# Fitting a minibinder to GreA

GreA is a bacterial transcription elongation factor, and our target is the version from a Tissierellia bacterium. The site lies in its C-terminal half, where strands, loops and a short helical stretch form the surface facing the binder.

The target sequence: MDNKGIILTRSGLEKAERELEFLRLVKKKEIAERIKEARLYGDLSENAEYDEAKNAQAENEFQIEKLENIIKFATILDEDDIPNDTVYIGTRVVVMDEATDENLTFEVVGALEADPFTHKVSNASPLGAGLIGRAVGDVAEIETPAGKVRYRIMEIARKGQ

The starting minibinder: SMSVLDLFLRLARRGDPRRARFLFYVFMFPIDDDDDDEDDDEARRRFDRNFDRFYRRLLRRLQ

Predicted complex (target, then binder):
């Protein structure tokens, strides 16, 4: 398995690349100017503005390295590789909670894109991992420390269908 | 069928944070992070903080 199993859509990759470019070009220059201005106030070892700017520099370099690794090691999902008959990243899924008979709809995404406010469930979550590779009619039984839940897959479609 | 968000909003409206926490785990807990050698107590506390932040966001949405 690739480190952490990072998967990006094409739009996710473009977003990560834009953020990396911003950090490398715009933010780095902004921080360099803050350091330059802080030096005008004398002794650098006792200068709070200099310390804050150096901390911002270190944080910026950390974020650059993080994004570089994401872009370098992520698997980029092409739309043509998304099945329409099994659960995979890039599919929209309807499941039924077998205890309540209620249907629930969400998109399965990679861990970096997961967000319940946009109806996106990670392939690395208990639910996502339990659903990957299954087809309509299959049941995923999800075990947690607090109990079990069973979901039957009712529909699978490519995102945007 | 309802969306994941609709389900959570309903649970928050009913004042059922235990069920909301259970489902937040089911939908959001990253099971691959078990390999990071993170202390179990640290992982639990981080999950609790993430859930608390999420639940407050749900409550604000209902206002």
């Amino acid at each position: 398995m690739d480190n952490k199993g990072i998967i990006l859509t094409r739009s996710g990759l473009e977003k990560a690349e834009r953020e990396l470019e911003f950090l490398r070009l715009v933010k780095k220059k902004e921080i360099a100017e803050r350091i330059k201005e802080a030096r005008l106030y004398g002794d650098l070892s006792e200068n709070a503005e200099y310390d804050e700017a150096k901390n911002a520099q270190a944080e910026n370099e950390f974020q650059i390295e993080k994004l570089e690794n994401i872009i370098k090691f992520a698997t980029i999902l092409d739309e043509d590789d998304i099945p329409n008959d099994t659960v995979y990243i890039g599919t929209r899924v309807v499941v039924m909670d077998e205890a309540t008979d209620e249907n629930l709809t969400f998109e399965v995404v990679g861990a970096l894109e997961a967000d319940p406010f946009t109806h996106k469930v990670s392939n690395a979550s208990p639910l996502g991992a339990g659903l990957i590779g299954r087809a309509v009619g299959d049941v995923a039984e999800i075990e947690t420390p607090a109990g079990k839940v069973r979901y039957r897959i009712m529909e699978i479609a490519r995102k945007g269908q | 069928s309802m969306s994941v968000l609709d389900l959570f909003l309903r649970l928050a409206r009913r004042g059922d944070p235990r069920r909301a926490r259970f489902l937040f785990y089911v939908f959001m807990f990253p099971i691959d992070d078990d390999d990071d050698d993170e202390d179990d107590d640290e992982a639990r506390r981080r999950f609790d903080r993430n859930f608390d932040r999420f639940y407050r966001r749900l409550l604000r949405r209902l206002q």

Every structure here is predicted, and every outcome is inferred from those predictions, with nothing measured. Each mutant is made from the best design so far, the incumbent, and compared with it. All swaps are in the three-helix, 63-residue binder, so any residue numbered above 63 belongs to GreA.

## Helix 2 and its neighbors

The first mutant combines L5F, F27M, I31G and L58M. The binder's Leu5 and Leu58 touch GreA's Phe117, Phe27 rests against Leu104 and Leu127, and Ile31 lies along Ala124 to Pro126. Binding drops sharply, per the model. Met27 shifts to Pro116 and Val121, while Gly31 loses a backbone hydrogen bond to Ala124. Poorer packing and a looser loop may both contribute.

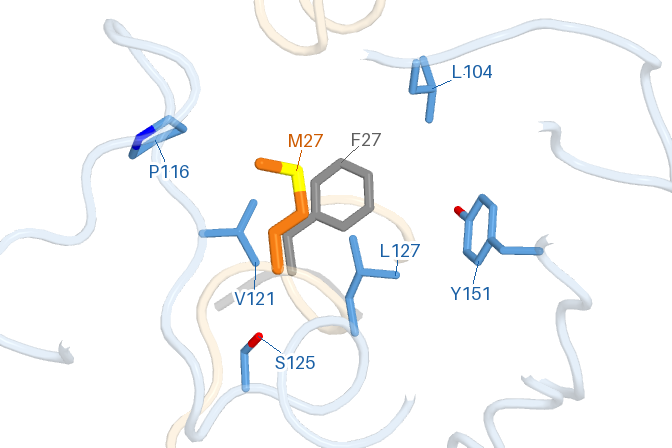
F27M, with the old side chain gray, the new one orange, and target residues including Leu104, Val121 and Leu127 blue. Throughout, dashed lines are the polar contacts of just the one model drawn; the text follows the consensus of the predictions, so the two can differ.

Next come M2R, F27Y and F29M. Met2 pairs its backbone with Asn103 and Thr105, Phe27 meets the two target leucines, and Phe29 touches Pro126. We'd expect binding to be much weaker than the incumbent's. No reliable pose emerges, so contacts cannot explain why.

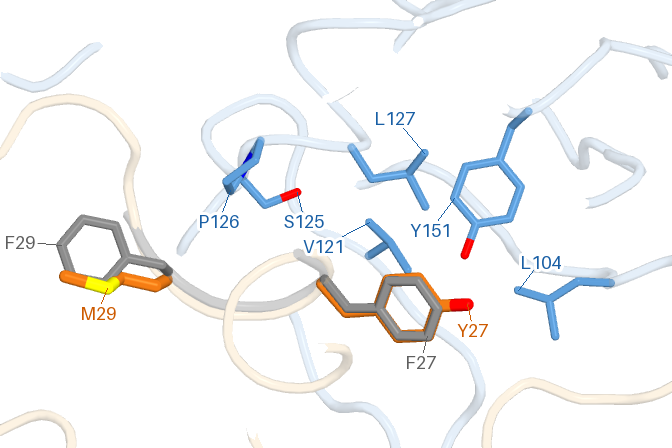
F27Y and F29M, laid onto the earlier design's pose, near GreA's Leu104, Pro126 and Leu127.

L5I, R10N and F22Q alter Leu5 beside Phe117 and His119, Arg10 in its salt bridge with Glu102, and Phe22 against the stretch from Thr144 to Val149. According to the structural model, they decrease binding. Ile5 leaves His119, the salt bridge disappears, and Gln22 hydrogen-bonds to Thr144 but loses Val149. The new bond apparently cannot cover the losses.

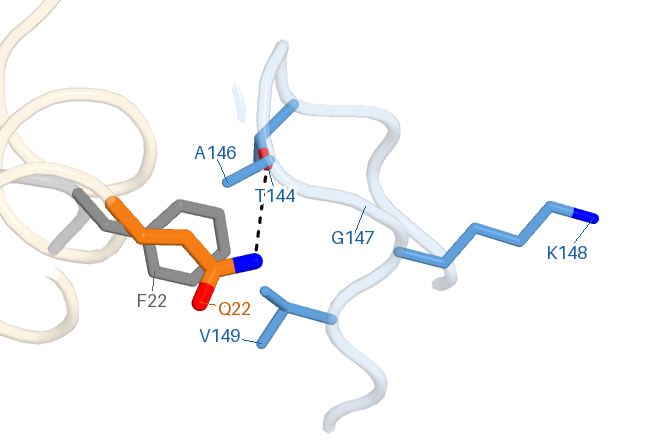
F22Q beside the target's Thr144, Ala146 and Val149.

Another mutant carries L7Y, L23D, F27L and R57I. Leu7 and Phe27 share Leu104, Leu23 grazes Tyr151, and Arg57 leans on Phe117. Predicted binding is reduced, tentatively. Leu27 keeps Leu127 but trades Leu104 for Val121, and Asp23 brings a charge near nonpolar surface. Either could be costly.

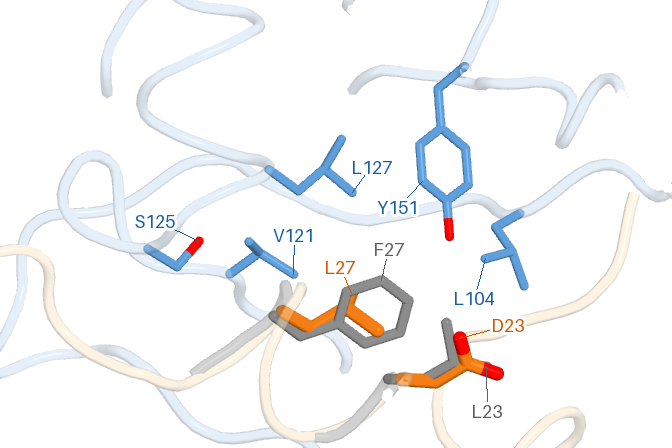
F27L and L23D with GreA's Leu104, Val121, Leu127 and Tyr151.

R19K, I31V and R57E change Arg19, which pairs with Asp97, Ile31 along Ala124 to Pro126, and Arg57 on Phe117. The model's call on binding is neutral, and the incumbent stays. Val31 and Glu57 keep their predecessors' contacts. Lys19 loses the salt bridge, suggesting it matters little.

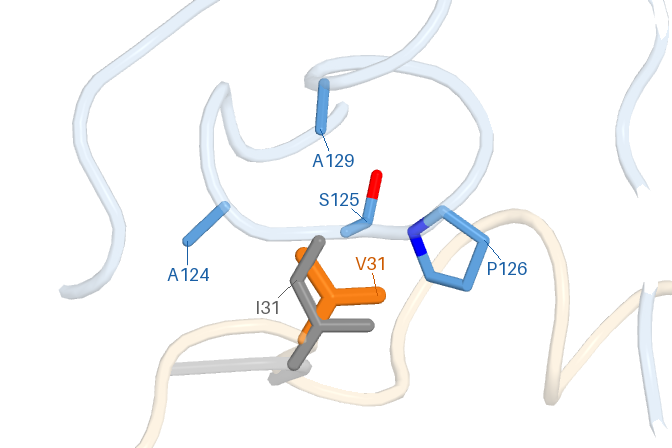
I31V alongside the target's Ala124, Ser125 and Pro126.

M28R, F29W and I31K rework the end of helix 2 and the following loop, where Met28 touches Ala114 and Pro116, and Phe29 and Ile31 share Pro126. The model expects binding to fall steeply. The segment rearranges: Arg28 moves to Pro126, Trp29 takes over Ala114 and Pro116, and hydrogen bonds to Ala124 and Ser125 vanish. That disruption probably outweighs the tryptophan's gains.

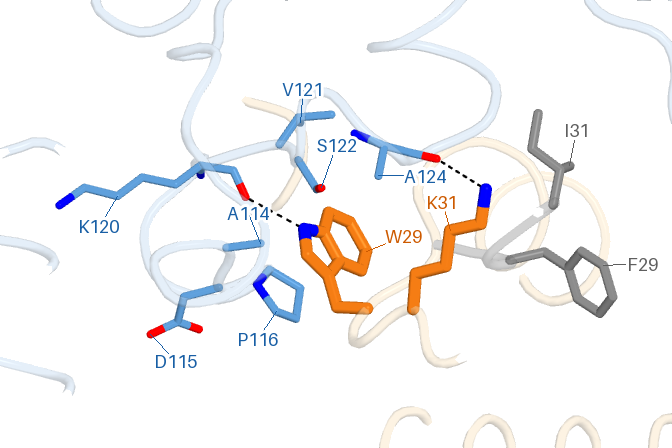
F29W and I31K near GreA's Ala114, Pro116 and Ala124, with the old binder laid onto the new pose.

## The N-terminus and the aromatic contacts

Now try M2F, L7Y, F8Y and V26I. Met2 follows the target strand at Asn103, Leu7 touches Leu104, Phe8 touches Pro116, and Val26 nestles among Leu127, Ile142 and Val149. Modelled binding drops heavily. The binder cannot be placed with confidence, leaving the cause open.

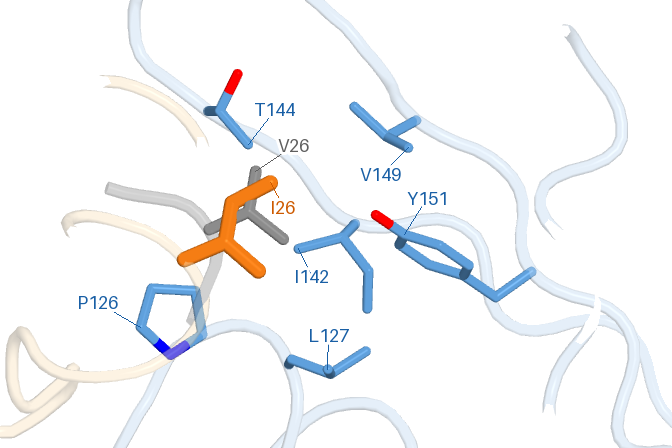
V26I among the target's Leu127, Ile142 and Val149.

M2Q, F8Y, F22M and F54M replace the strand-pairing Met2, Phe22 by Thr144, and Phe8 and Phe54 on Pro116. We'd expect far weaker binding than the incumbent's. There is no trustworthy pose to inspect, though changing several rings at once may sacrifice too much packing.

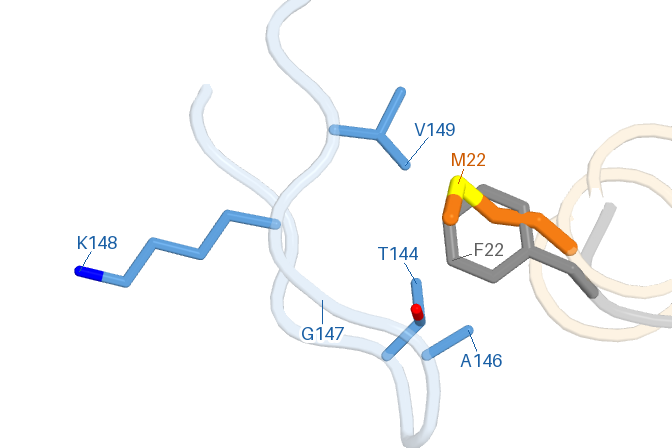
F22M next to GreA's Thr144, Ala146 and Val149.

The next swaps are F27Y, D32M, D36E and F54W. Phe27 sits against Leu104 and Leu127, Asp32 brushes the target's Lys4 and Ala124, Asp36 has no stable partner, and Phe54 covers Pro116 and Phe117. According to the model, binding decreases greatly. The pose is again uncertain. One possibility is that Tyr27's hydroxyl fits poorly among nonpolar side chains.

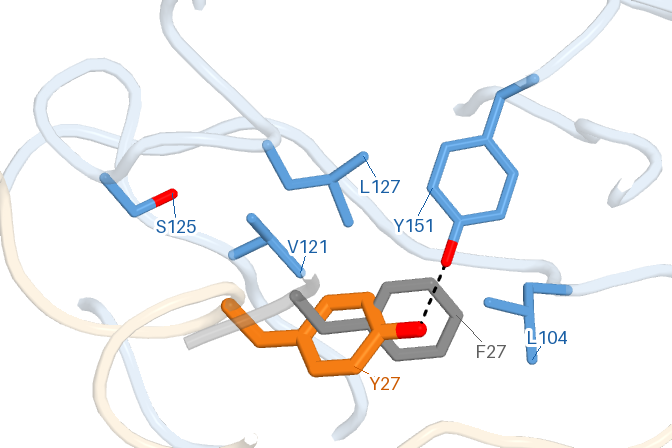
F27Y with the target's Leu104, Val121 and Leu127.

M2Q, F22L and F27Q revisit Met2 on the strand, Phe22 by Thr144, and Phe27 on the leucines. Computed binding is, tentatively, much reduced. Gln2 loses the backbone bond to Asn103, Leu22 covers less surface, and Gln27 keeps its bond to Ser125 but leaves both leucines. A polar amide is probably a poor substitute for that ring.

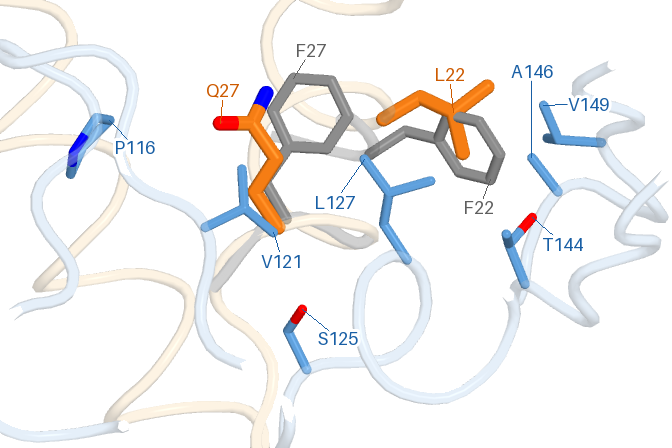
F27Q and F22L near GreA's Val121, Leu127, Thr144 and Val149.

## Around Thr105, His119 and Val121

Consider S3P, M28F and I31P. Ser3 hydrogen-bonds to His119, Met28 touches Ala114 and Pro116, and Ile31 bonds to the backbone of Ala124. The predicted effect on binding is favorable, and this mutant becomes the incumbent, carrying all three swaps forward.

Pro3 rests on Thr105 and His119, Phe28 spans Pro116 and Val121, and Pro31 touches Ala124 without the hydrogen bond. Val4 gives up some packing but gains a backbone bond to Thr105, and Phe27 reaches Phe106. Proline restricts backbone motion and phenylalanine offers a broad nonpolar face, so both could help, but no swap is isolated.

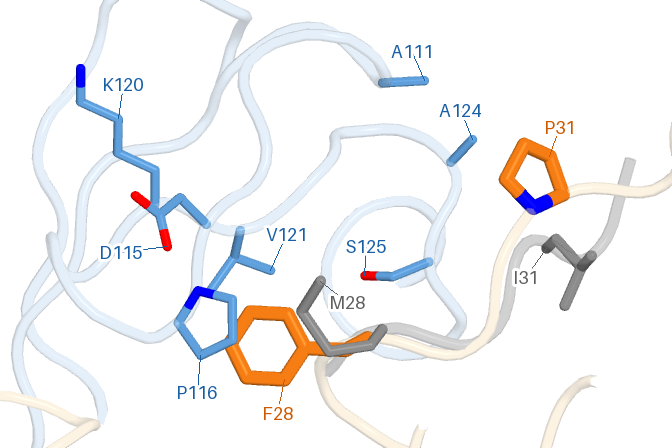
M28F and I31P beside the target's Pro116, Val121 and Ala124.

L7V, F22L, V26S and F28S change Leu7 on Leu104, Phe22 by Thr144, Val26 on Ile142 and Val149, and Phe28 on Pro116 and Val121. The model expects binding to fall a long way. Leu22 and Ser28 now only skim GreA, and Ser26 shifts to Tyr151. The combined loss of nonpolar surface is the likely cause.

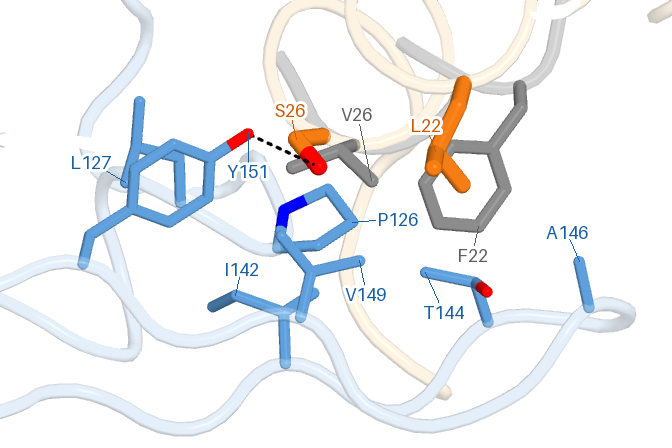
V26S and F22L with GreA's Ile142, Thr144, Val149 and Tyr151.

Then try M2I, L5G, L7Y and P30D. Met2 and Leu7 touch Leu104, Leu5 meets Phe117 and His119, and Pro30 has no lasting target contact. Binding rises, per the model, and all four swaps pass into the new incumbent.

Ile2 preserves the strand pairing, Gly5's backbone hydrogen-bonds to His119, and Tyr7 keeps Leu104 while hydrogen-bonding to Glu102. Asp30 stays clear of GreA. Val4 regains Phe106 and Phe27 regains Leu104, so the benefit may come from new polar bonds together with a closer fit against the strand.

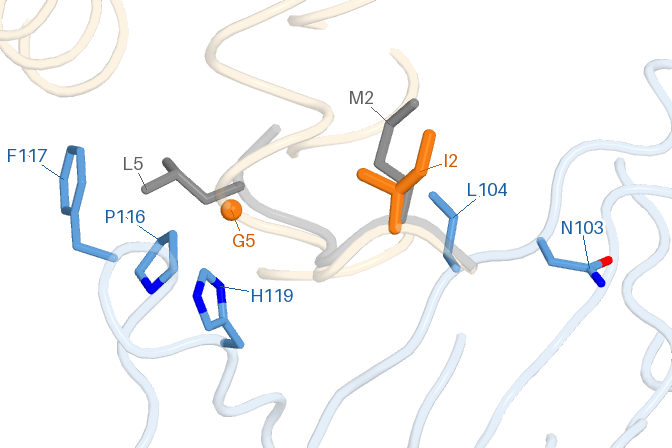
M2I and L5G near the target's Asn103, Leu104, Phe117 and His119.

## The patch around Thr144 and Pro145

Y7F, F22W, Y25R and L58I alter Tyr7 at Glu102, Phe22 by Thr144, Tyr25 against Pro126, Thr144 and Pro145, and Leu58 on Phe117. We'd expect binding to be much weaker than the incumbent's. Trp22 and Ile58 keep the same partners, but Phe7 cannot hydrogen-bond to Glu102, Arg25 only grazes Pro126, and Arg19 loses its salt bridge. Aromatic rings stack well on prolines, so losing Tyr25 plausibly contributes.

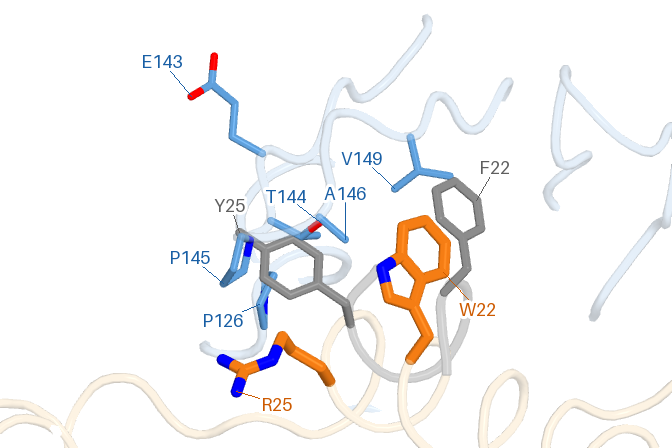
F22W and Y25R by GreA's Pro126, Thr144 and Pro145.

Y7F returns with Y25L, V26A and F29Q. In the incumbent, Tyr7 bonds to Glu102, Tyr25 and Phe29 share Pro126, and Val26 touches Val149. The tentative prediction is reduced binding. Gln29 retains Pro126, but Leu25 hardly reaches the target, Ala26 loses Val149, and the Glu102 hydrogen bond goes. The smaller side chains probably leave this patch underfilled.

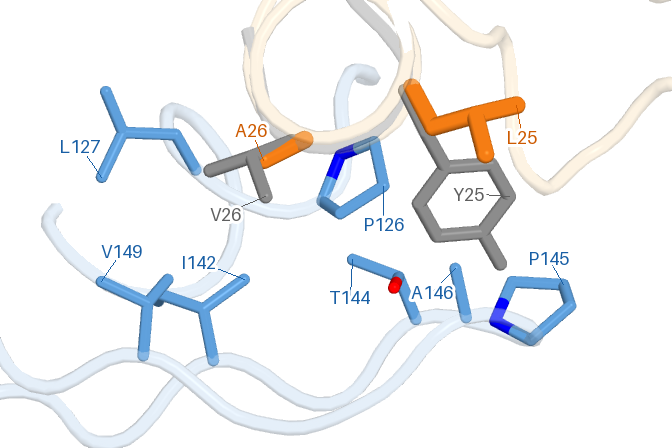
V26A and Y25L with the target's Pro126, Pro145 and Val149.

In the R14A, F22L and D39S mutant, the replaced Phe22 touches Thr144, Ala146 and Val149, while Arg14 and Asp39 make no consistent contact. The computed verdict on binding is neutral, so the incumbent remains. Leu22 keeps only Thr144, suggesting that a full ring is dispensable here.

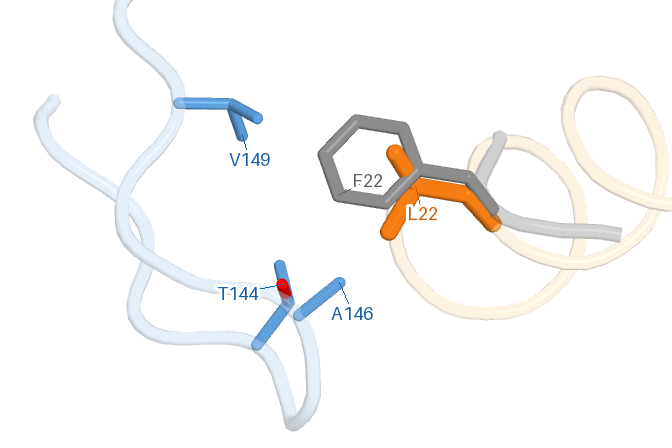
F22L against GreA's Thr144, Ala146 and Val149.

## The nonpolar center and its rim

P3V, V4A, D6N and F27Y change Pro3 and Val4 along Thr105, Asp6 at the edge of His119, and Phe27, now surrounded by Leu104, Phe106, Val121, Leu127 and Tyr151. According to the structural model, binding decreases sharply. As with the earlier mutants containing F27Y, no dependable pose appears. That casts suspicion on the hydroxyl, although other swaps always accompany it.

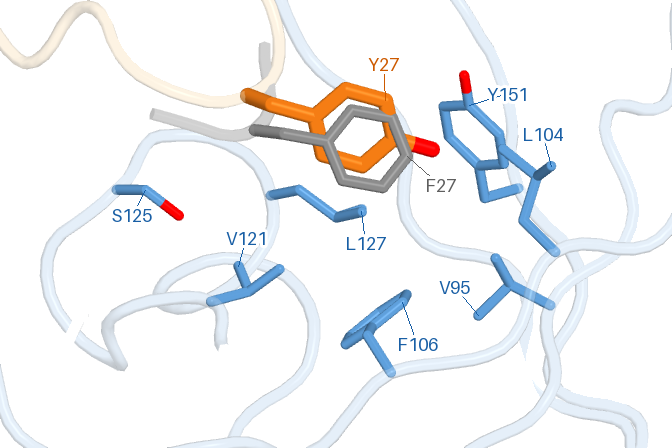
F27Y, laid onto the earlier design's pose, among the target's Leu104, Phe106, Val121 and Leu127.

S1W, F28H and L58N replace Ser1 beside Asn103, Phe28 on Pro116 and Val121, and Leu58 on Phe117. The model expects a large fall in binding. The placement is too uncertain to read contacts from, but histidine and asparagine may be too polar for those surfaces.

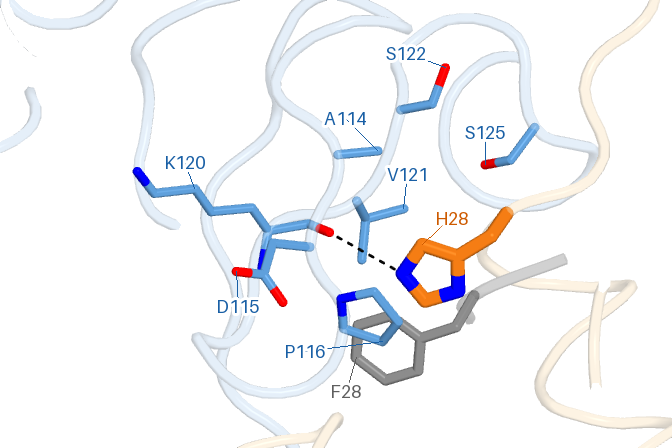
F28H near GreA's Pro116 and Val121.

Try Y7R, L23M, Y25H and R57Y. Tyr7 bonds to Glu102, Leu23 brushes Tyr151, Tyr25 spans Pro126 and Pro145, and Arg57 touches Phe117. Binding drops, per the model. Arg7 forms a salt bridge with Glu102, Met23 grazes Leu104 and Tyr57 keeps Phe117, but His25 holds only Thr144. Lost contact with the prolines is again a plausible cost.

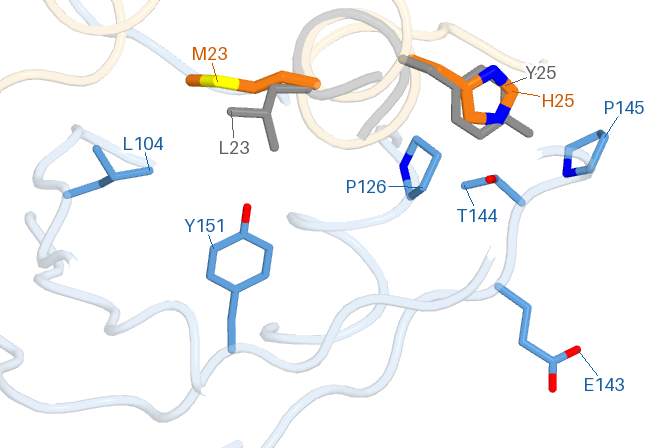
Y25H and L23M with the target's Leu104, Pro126, Thr144 and Pro145.

## The whole interface

The best design overall carries M2I, S3P, L5G, L7Y, M28F, P30D and I31P. It is predicted to bind better than the start, and its interface is modelled with confidence.

Its sequence: SIPVGDYFLRLARRGDPRRARFLFYVFFFDPDDDDDDEDDDEARRRFDRNFDRFYRRLLRRLQ

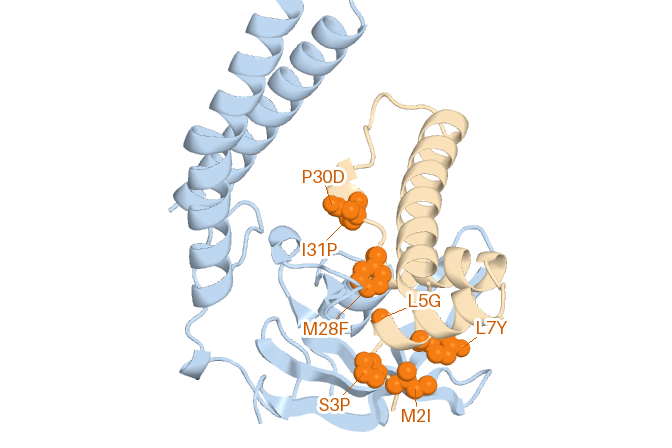
The final complex, with GreA pale blue, the binder pale orange, and side chains that differ from the start as orange spheres.

What does GreA want from a binder? Because the swaps come in groups, each preference is an inference. The predictions favor a nonpolar center on helix 2: Phe27 in the pocket around Leu104 and Leu127, Phe28 over Pro116 and Val121, Val26 against Val149, and Tyr25 spanning Pro126 and Pro145. They also favor an N-terminus whose backbone pairs with Asn103 and Thr105, with Pro3 and Gly5 beside His119 and Tyr7 reaching Glu102. Helix 3 adds nonpolar cover for Phe117 through Phe54 and Leu58.

The edges look more forgiving. Leucine appears tolerable at binder position 22, as do valine or proline at 31, and neither Arg19 nor Arg57 seems essential. The predictions argue against replacing Phe27, even with tyrosine, against giving up Tyr25, and against small or polar side chains at 26 and 28.